# Side-chain changes in a minibinder against a putative ubiquitin-conjugating enzyme E2

The target is a putative eukaryotic ubiquitin-conjugating enzyme E2.

Target sequence: MSEVIVPRSFRLLDELERGQKGNVSEGVSFGLESADDITLSNWSCTIFGQPGTVFENRIYSLTIFCDDNYPDSPPTVKFDTKIEMSCVDNCGRVIKNNLHILKNWNRNYTIETILISLRQEMLSSANKRLPQPNEGEVYSNN

Starting binder: MLSEEERKVFDQYMKEFEQLSEEEKGKFLRKFGEMAKLQSKALLKALIEAMEKDPELKEAYREVYEELKELEKQ

Predicted starting complex, target first:
Amino acid sequence: MSEVIVPRSFRLLDELERGQKGNVSEGVSFGLESADDITLSNWSCTIFGQPGTVFENRIYSLTIFCDDNYPDSPPTVKFDTKIEMSCVDNCGRVIKNNLHILKNWNRNYTIETILISLRQEMLSSANKRLPQPNEGEVYSNN
Amino acid sequence: MLSEEERKVFDQYMKEFEQLSEEEKGKFLRKFGEMAKLQSKALLKALIEAMEKDPELKEAYREVYEELKELEKQ
């Protein structure tokens, strides 16, 4: 079975258009961190916390970085808003091996797919009631 | 005039463009033009100039070229 291979720039232009339309999936949003990022590399993302969990009613900001190998390789993902989750280290970085879709990456996955997967992880028994830092605290860049 | 970063990005976009099917090429030019309009007037101008310097490309995608020229006026 053969597939048409969509180049990085074409894929990211499509994702930019989807993000600009404002609502592809409930509880997530994404767009470029800077409007003048012509490389389409740095993405500013938001996840709204899952109802019925310790994340409820909280808004989480994330940065996603798509390097030259995206979408053949997964992007890097980092929470800017502090969060306690099994797939996130103490610096806010999403641990590739602890999030199924990053560990088993497929080039057809998108920035949106990652955000939905992270929001779904909030519902897991490991995370659902995990004590959280104070709402709105952010990681230090130091 | 394109910055060093803009030149590198433009060259990469045109390299990717050459690998696309003829149907995809037209769609790519439209998406690239729309992005360039929003992010960098220099990139939009460079795309238009590249088409003007390549008569076969311009004629093959004349409708897209006219759309890009209209975007530039906005």

Every structure here is computed, and every verdict on binding rests on a prediction of the interface, not a measurement.

## Trial 1: Y13K

Y13, in the binder's first helix, packs against target S9 and hydrogen-bonds to the backbone of target I38. With lysine in its place the design ranks lower, and no reliable pose emerges. A flexible, charged chain probably cannot replace a rigid ring that holds a hydroxyl in position.

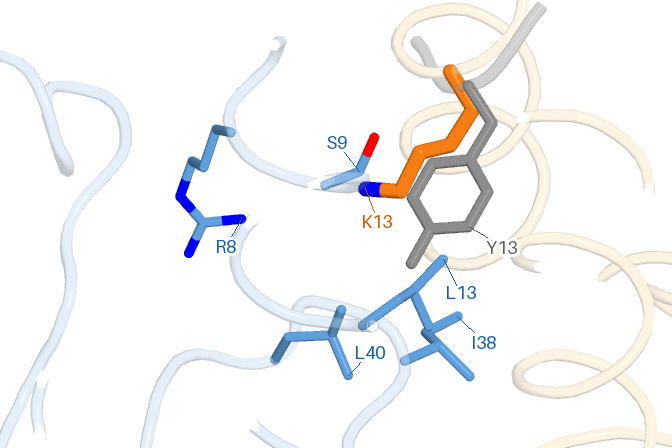
Y13K near target S9 and I38, with the old side chain gray, the new one orange and target residues blue. These views use one predicted model apiece and draw its polar contacts as dashes; the text follows the consensus of the predictions, so the two can differ.

## Trial 2: E6F

E6, earlier in the same helix, only grazes target I38. Predicted binding is weaker with phenylalanine, and the binder's placement becomes uncertain. So light an original contact does little to explain the loss.

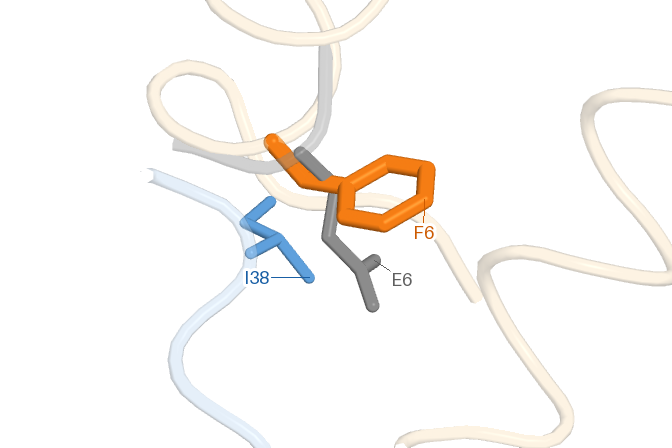
E6F beside target I38.

## Trial 3: Q39R

Q39, in the binder's second helix, rests against target A35 and I38 and hydrogen-bonds to the A35 backbone. The arginine variant ranks higher and becomes the current lead. R39 packs against target L32 and A35 and bonds to the backbone of S34 and A35. Its length and positive charge may suit this loop, which carries the acidic D36 and D37.

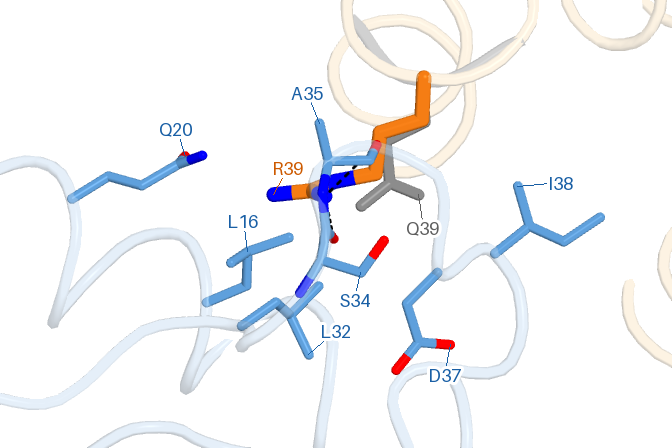
Q39R among target L32, S34, A35 and I38.

## Trial 4: E5L + R39G

Binder E5 brushes target I38 and T39, while R39 holds the target's S34–A35 backbone. Together, leucine and glycine make predicted binding far weaker, leaving no dependable pose. Removing the arginine side chain is a plausible cause, though E5L may contribute.

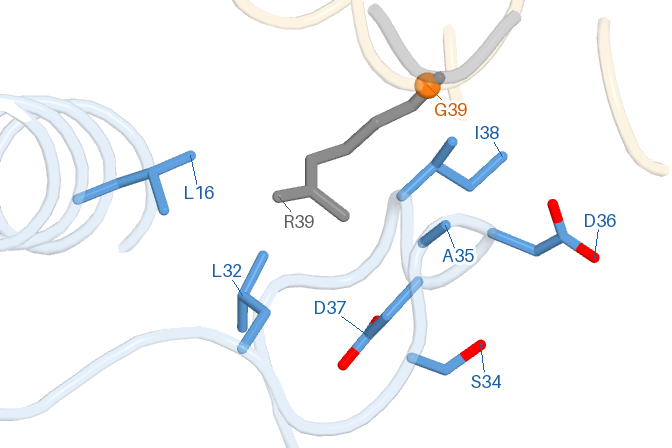
R39G laid onto the earlier design's pose, near target L32, S34 and A35.

## Trial 5: L38E

L38, in the binder's second helix, has only slight contact with target Q20. Glutamate strengthens predicted binding and is carried forward. It accepts a hydrogen bond from Q20, which suggests that this spot prefers a polar partner. Binder M35 also gains packing against target L16, and binder E16 a bond to the backbone of target F10.

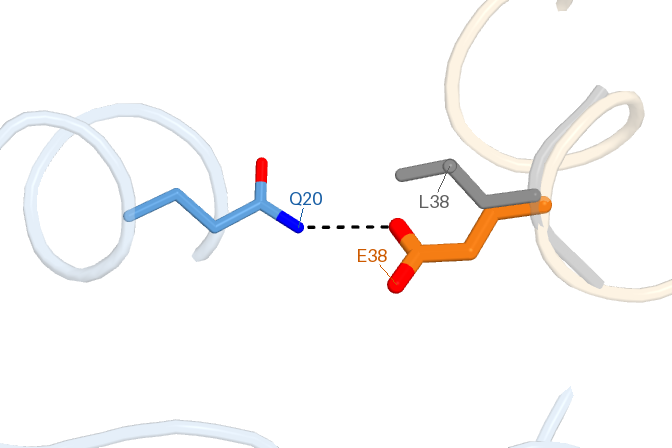
L38E facing target Q20.

## Trial 6: L20M + K31R

The binder's loop residue L20 lies against target P7, and its K31 packs along target F10, L13 and D14, forming salt bridges with D14 and E17. The pair of changes ranks far lower. M20 adds contact with F10, whereas R31 loses it but keeps the salt bridges. The contacts just gained by binder E16 and M35 vanish, so the bulkier residues may shift the fit.

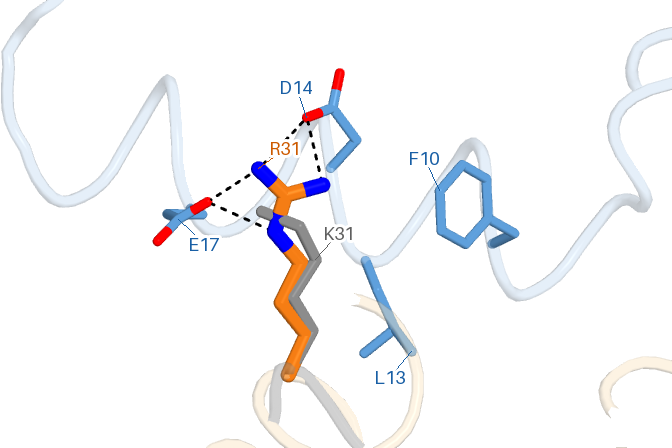
K31R beside target F10, L13, D14 and E17.

## Trial 7: R39Q

This change restores glutamine where binder R39 meets target L32, S34 and A35. Predicted binding weakens. Yet Q39 keeps those partners and adds a bond to the target's D37 backbone, so its own contacts do not explain the drop. Elsewhere, binder M35 trades target I38 for L40, and binder E16 loses its bond to target F10.

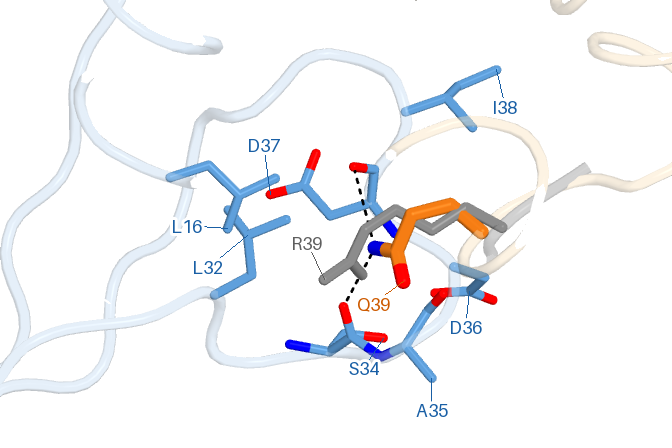
R39Q near target L32, S34, A35 and D37.

## Trial 8: F28L

F28, in the binder's second helix, covers target F10 and L13. Leucine ranks lower. It reaches only F10, while binder Y13 loses its bond to target I38 and binder M35 leaves target L16. The broad ring probably helps seat both binder helices.

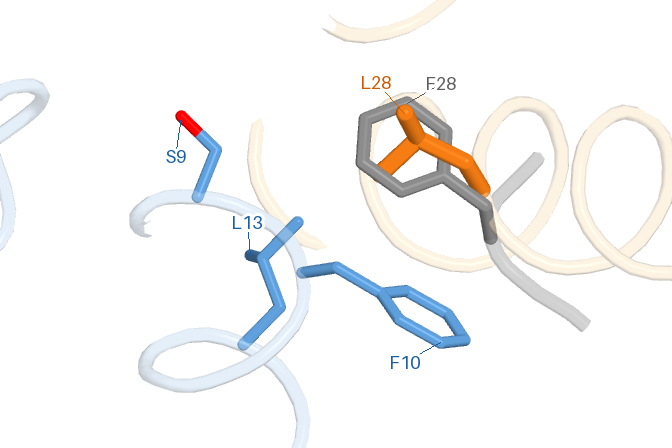
F28L against target S9, F10 and L13.

## Trial 9: K31L + E34R

Binder K31 forms salt bridges with target D14 and E17, and binder E34 sits close to the like charge of E17. Predicted binding is stronger with both changes, and this design becomes the current lead. L31 packs along target F10, L13, D14 and E17, R34 pairs with E17, and binder K27 takes up the bridge to D14. Relieved repulsion and hydrophobic packing could each help, but their shares cannot be separated.

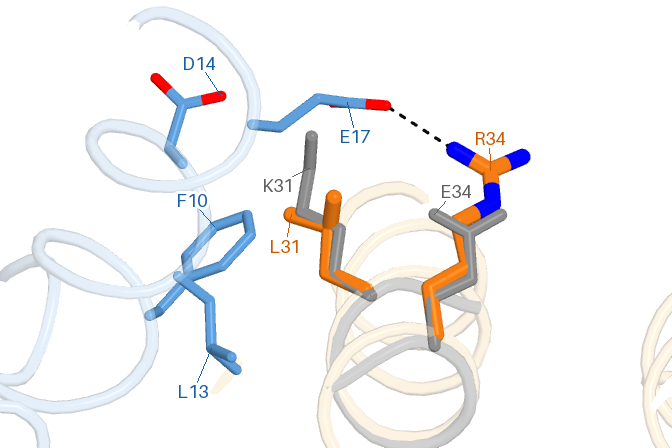
K31L + E34R opposite target F10, L13, D14 and E17.

## Trial 10: L31I + R39H

Binder L31 lies along the target helix from F10 to E17, and R39 contacts target L32, S34 and A35. This combination ranks far lower. I31 retains only L13, and H39 only A35. Isoleucine branches closer to the backbone and histidine is shorter than arginine, so both may lack the necessary reach.

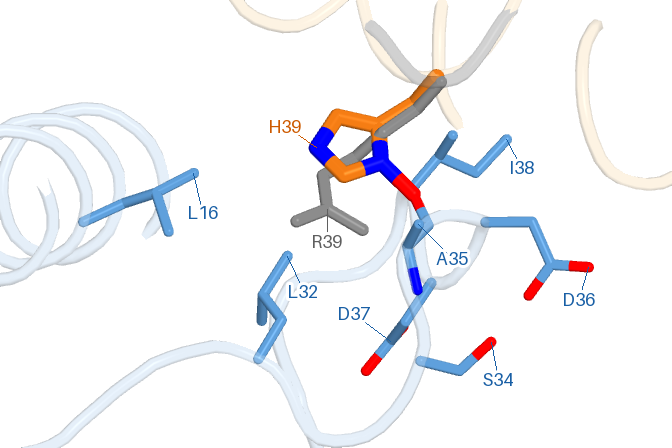
R39H beside target L32, S34 and A35.

## Trial 11: E16K + L31K

Binder E16 packs against target P7 and S9, bonding to both the side chain and backbone of S9, while L31 covers the adjoining target helix. With lysine at both positions, predicted binding is far weaker and no pose is trustworthy. Earlier leads tolerated K31, so suspicion falls on K16, which cannot accept hydrogen bonds, although the trial does not isolate it.

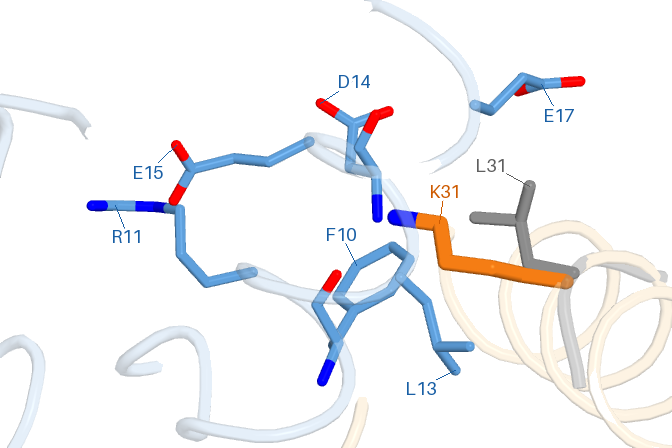
L31K laid onto the earlier design's pose, near target F10, L13, D14 and E17.

## Trial 12: M35F

M35, in the binder's second helix, nestles against target L13, L16 and I38. Phenylalanine leaves the ranking about level, and methionine stays. The ring keeps these partners and adds target L40. The hydrophobic patch seems to accept either side chain without rewarding extra bulk.

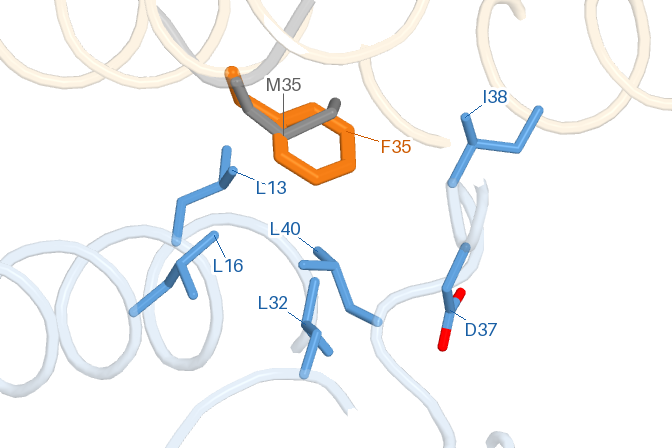
M35F among target L13, L16, I38 and L40.

## Trial 13: L20G + A50Q

Binder L20 now packs against target P7 and F10, whereas A50, in the third helix, has no lasting target contact. The variant ranks higher and takes over as the current lead. G20 only skims the target and Q50 stays clear of it, but binder S21 now meets target V4. Glycine may let the loop settle differently, although binder K27 and L31 lose target F10 and an indirect effect of Q50 remains possible.

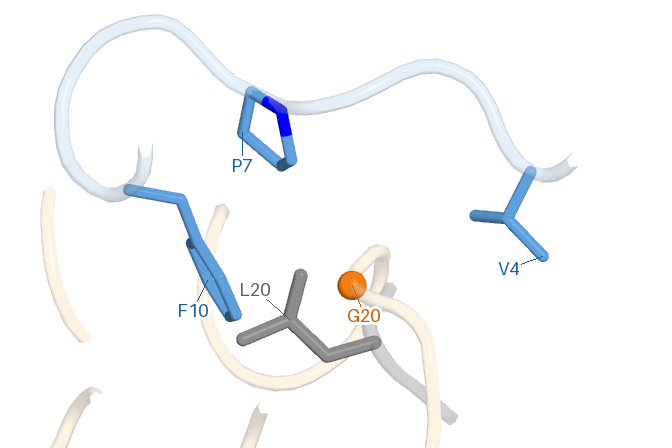
L20G near target V4, P7 and F10.

## Trial 14: L43Q

L43, in the binder's third helix, packs against target I38. Glutamine weakens predicted binding sharply, and the model finds no convincing pose. A polar amide is probably a poor cover for this hydrophobic side chain.

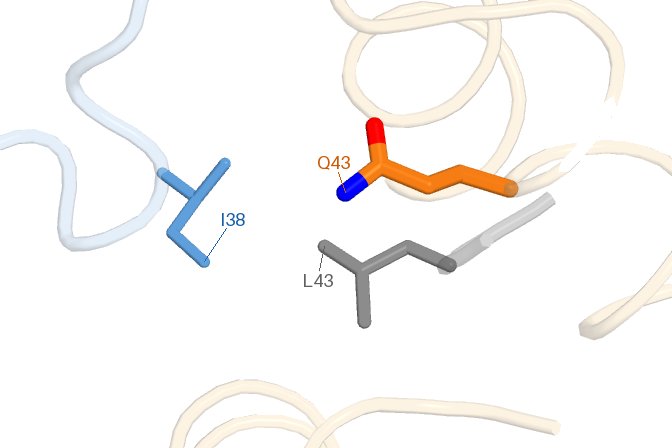
L43Q laid onto the earlier design's pose, beside target I38.

## Trial 15: E6Q + F28Y

Binder E6 now rests on target I38, and F28 on target S9, F10 and L13. The design ranks far lower with these changes. Q6 keeps its contact, while Y28 leaves S9 and hydrogen-bonds to target D14. Binder Y13 loses both S9 and its bond to I38, so the new hydroxyl may draw the interface out of register, though E6Q cannot be excluded.

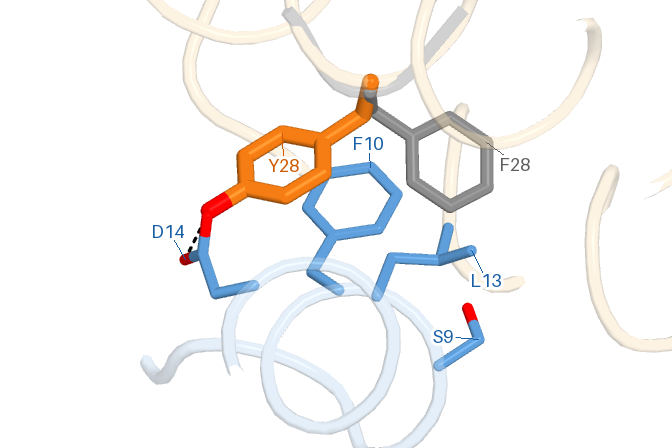
F28Y beside target S9, F10, L13 and D14.

## Trial 16: F28L + R34M

Binder F28 spans target S9, F10 and L13, while R34 by now only brushes target E17. Predicted binding falls steeply. L28 keeps just F10, M34 makes no persistent contact, and binder Y13 again loses its bond to target I38. This echoes F28L alone, and removing a positive charge near E17 may add to the cost.

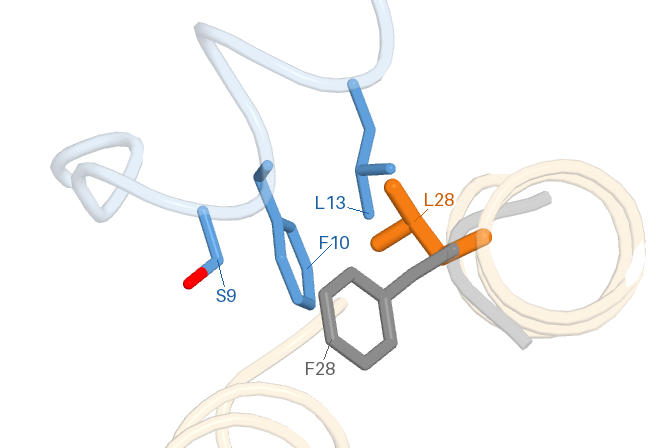
F28L near target S9, F10 and L13.

## Trial 17: E24R + F32Y

Binder E24 packs against target F10, close to the like charge of D14, and binder F32 lightly touches target L13. The changes rank far lower. R24 turns toward target V6 instead of pairing with D14, and Y32 packs against L13. Binder Y13 loses its usual partners and F28 leaves target S9, suggesting a displacement that either change could cause.

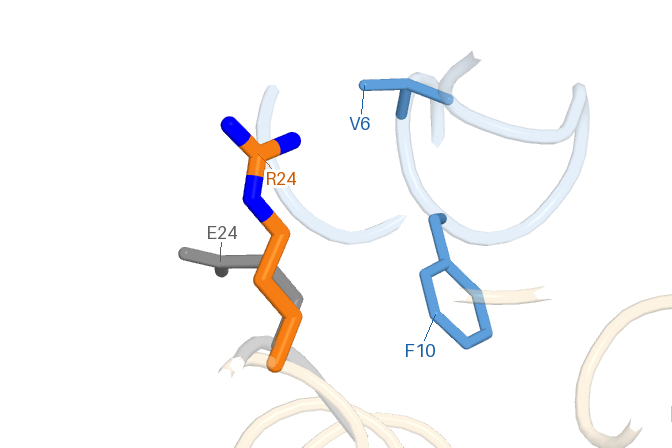
E24R near target V6 and F10.

## Trial 18: S40P

S40, in the loop after the binder's second helix, makes marginal contact with target I38. With proline, predicted binding is much weaker. That contact stays marginal, but binder M35 loses I38 and R39 loses target L32. Proline's constrained backbone probably misplaces these nearby residues.

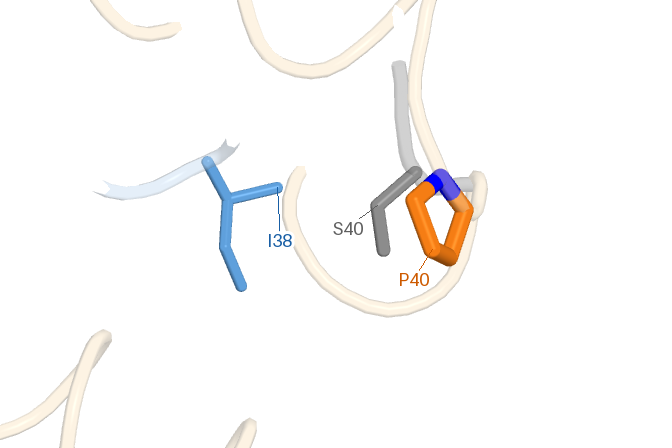
S40P beside target I38.

## Trial 19: Y13T + E16W

Binder Y13 bonds to the backbone of target I38, and E16 to target S9. Threonine and tryptophan together rank far lower, with no well-defined pose. Threonine is probably too short and tryptophan ill suited to glutamate's bonding role, but their effects are not separated.

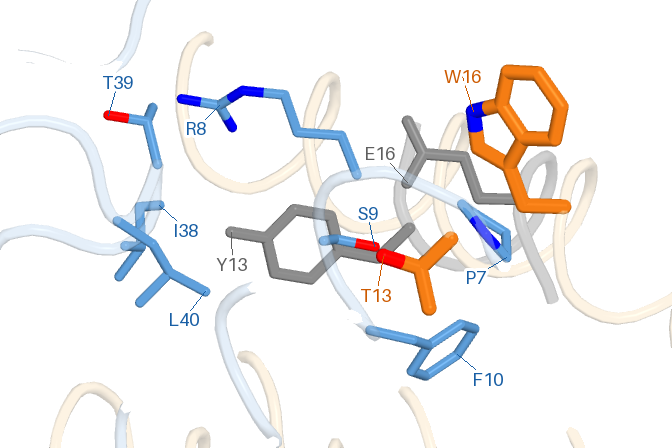
Y13T + E16W near target P7, S9 and I38.

## What the target wants from a binder

The best design comes from trial 13. It carries L20G + K31L + E34R + L38E + Q39R + A50Q and ranks far higher than the start, with a confidently predicted interface.

Final binder: MLSEEERKVFDQYMKEFEQGSEEEKGKFLRLFGRMAKERSKALLKALIEQMEKDPELKEAYREVYEELKELEKQ

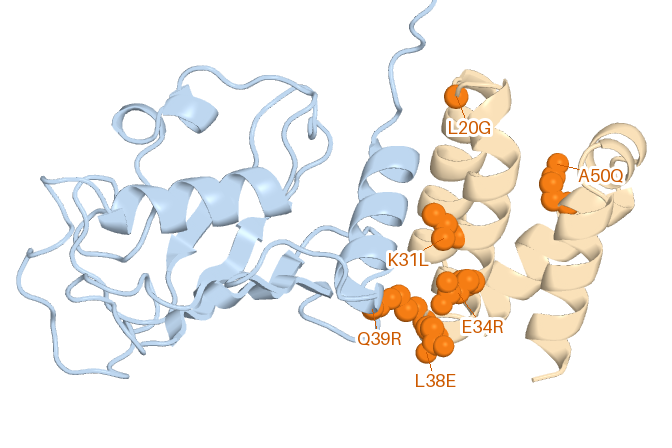
The final complex, with the target pale blue, the binder pale orange and side chains that differ from the start as orange spheres.

The predictions favor hydrophobic cover for target F10, L13, L16 and I38. On the binder, this means phenylalanine at 28, methionine or phenylalanine at 35, and leucine at 43, with V9 also packing against target I38. Around this patch they favor well-placed hydrogen bonds: binder Y13 to the target's I38 backbone, E16 to target S9, R39 to the target's S34–A35 backbone, and E38, when introduced, to target Q20.

The acidic target residues D14 and E17 appear to suit nearby positive charge, which binder K27 supplies in the final model. L31 with R34, and G20 with Q50, are supported only as pairs.

The predictions argue against shortening binder residue 28 or 39, placing lysine at 13 or phenylalanine at 6, making 43 polar, or putting proline at 40. They also discourage adding a contact at the expense of established ones, since several lower-ranking designs gain a new partner while losing the bond from binder Y13 to target I38.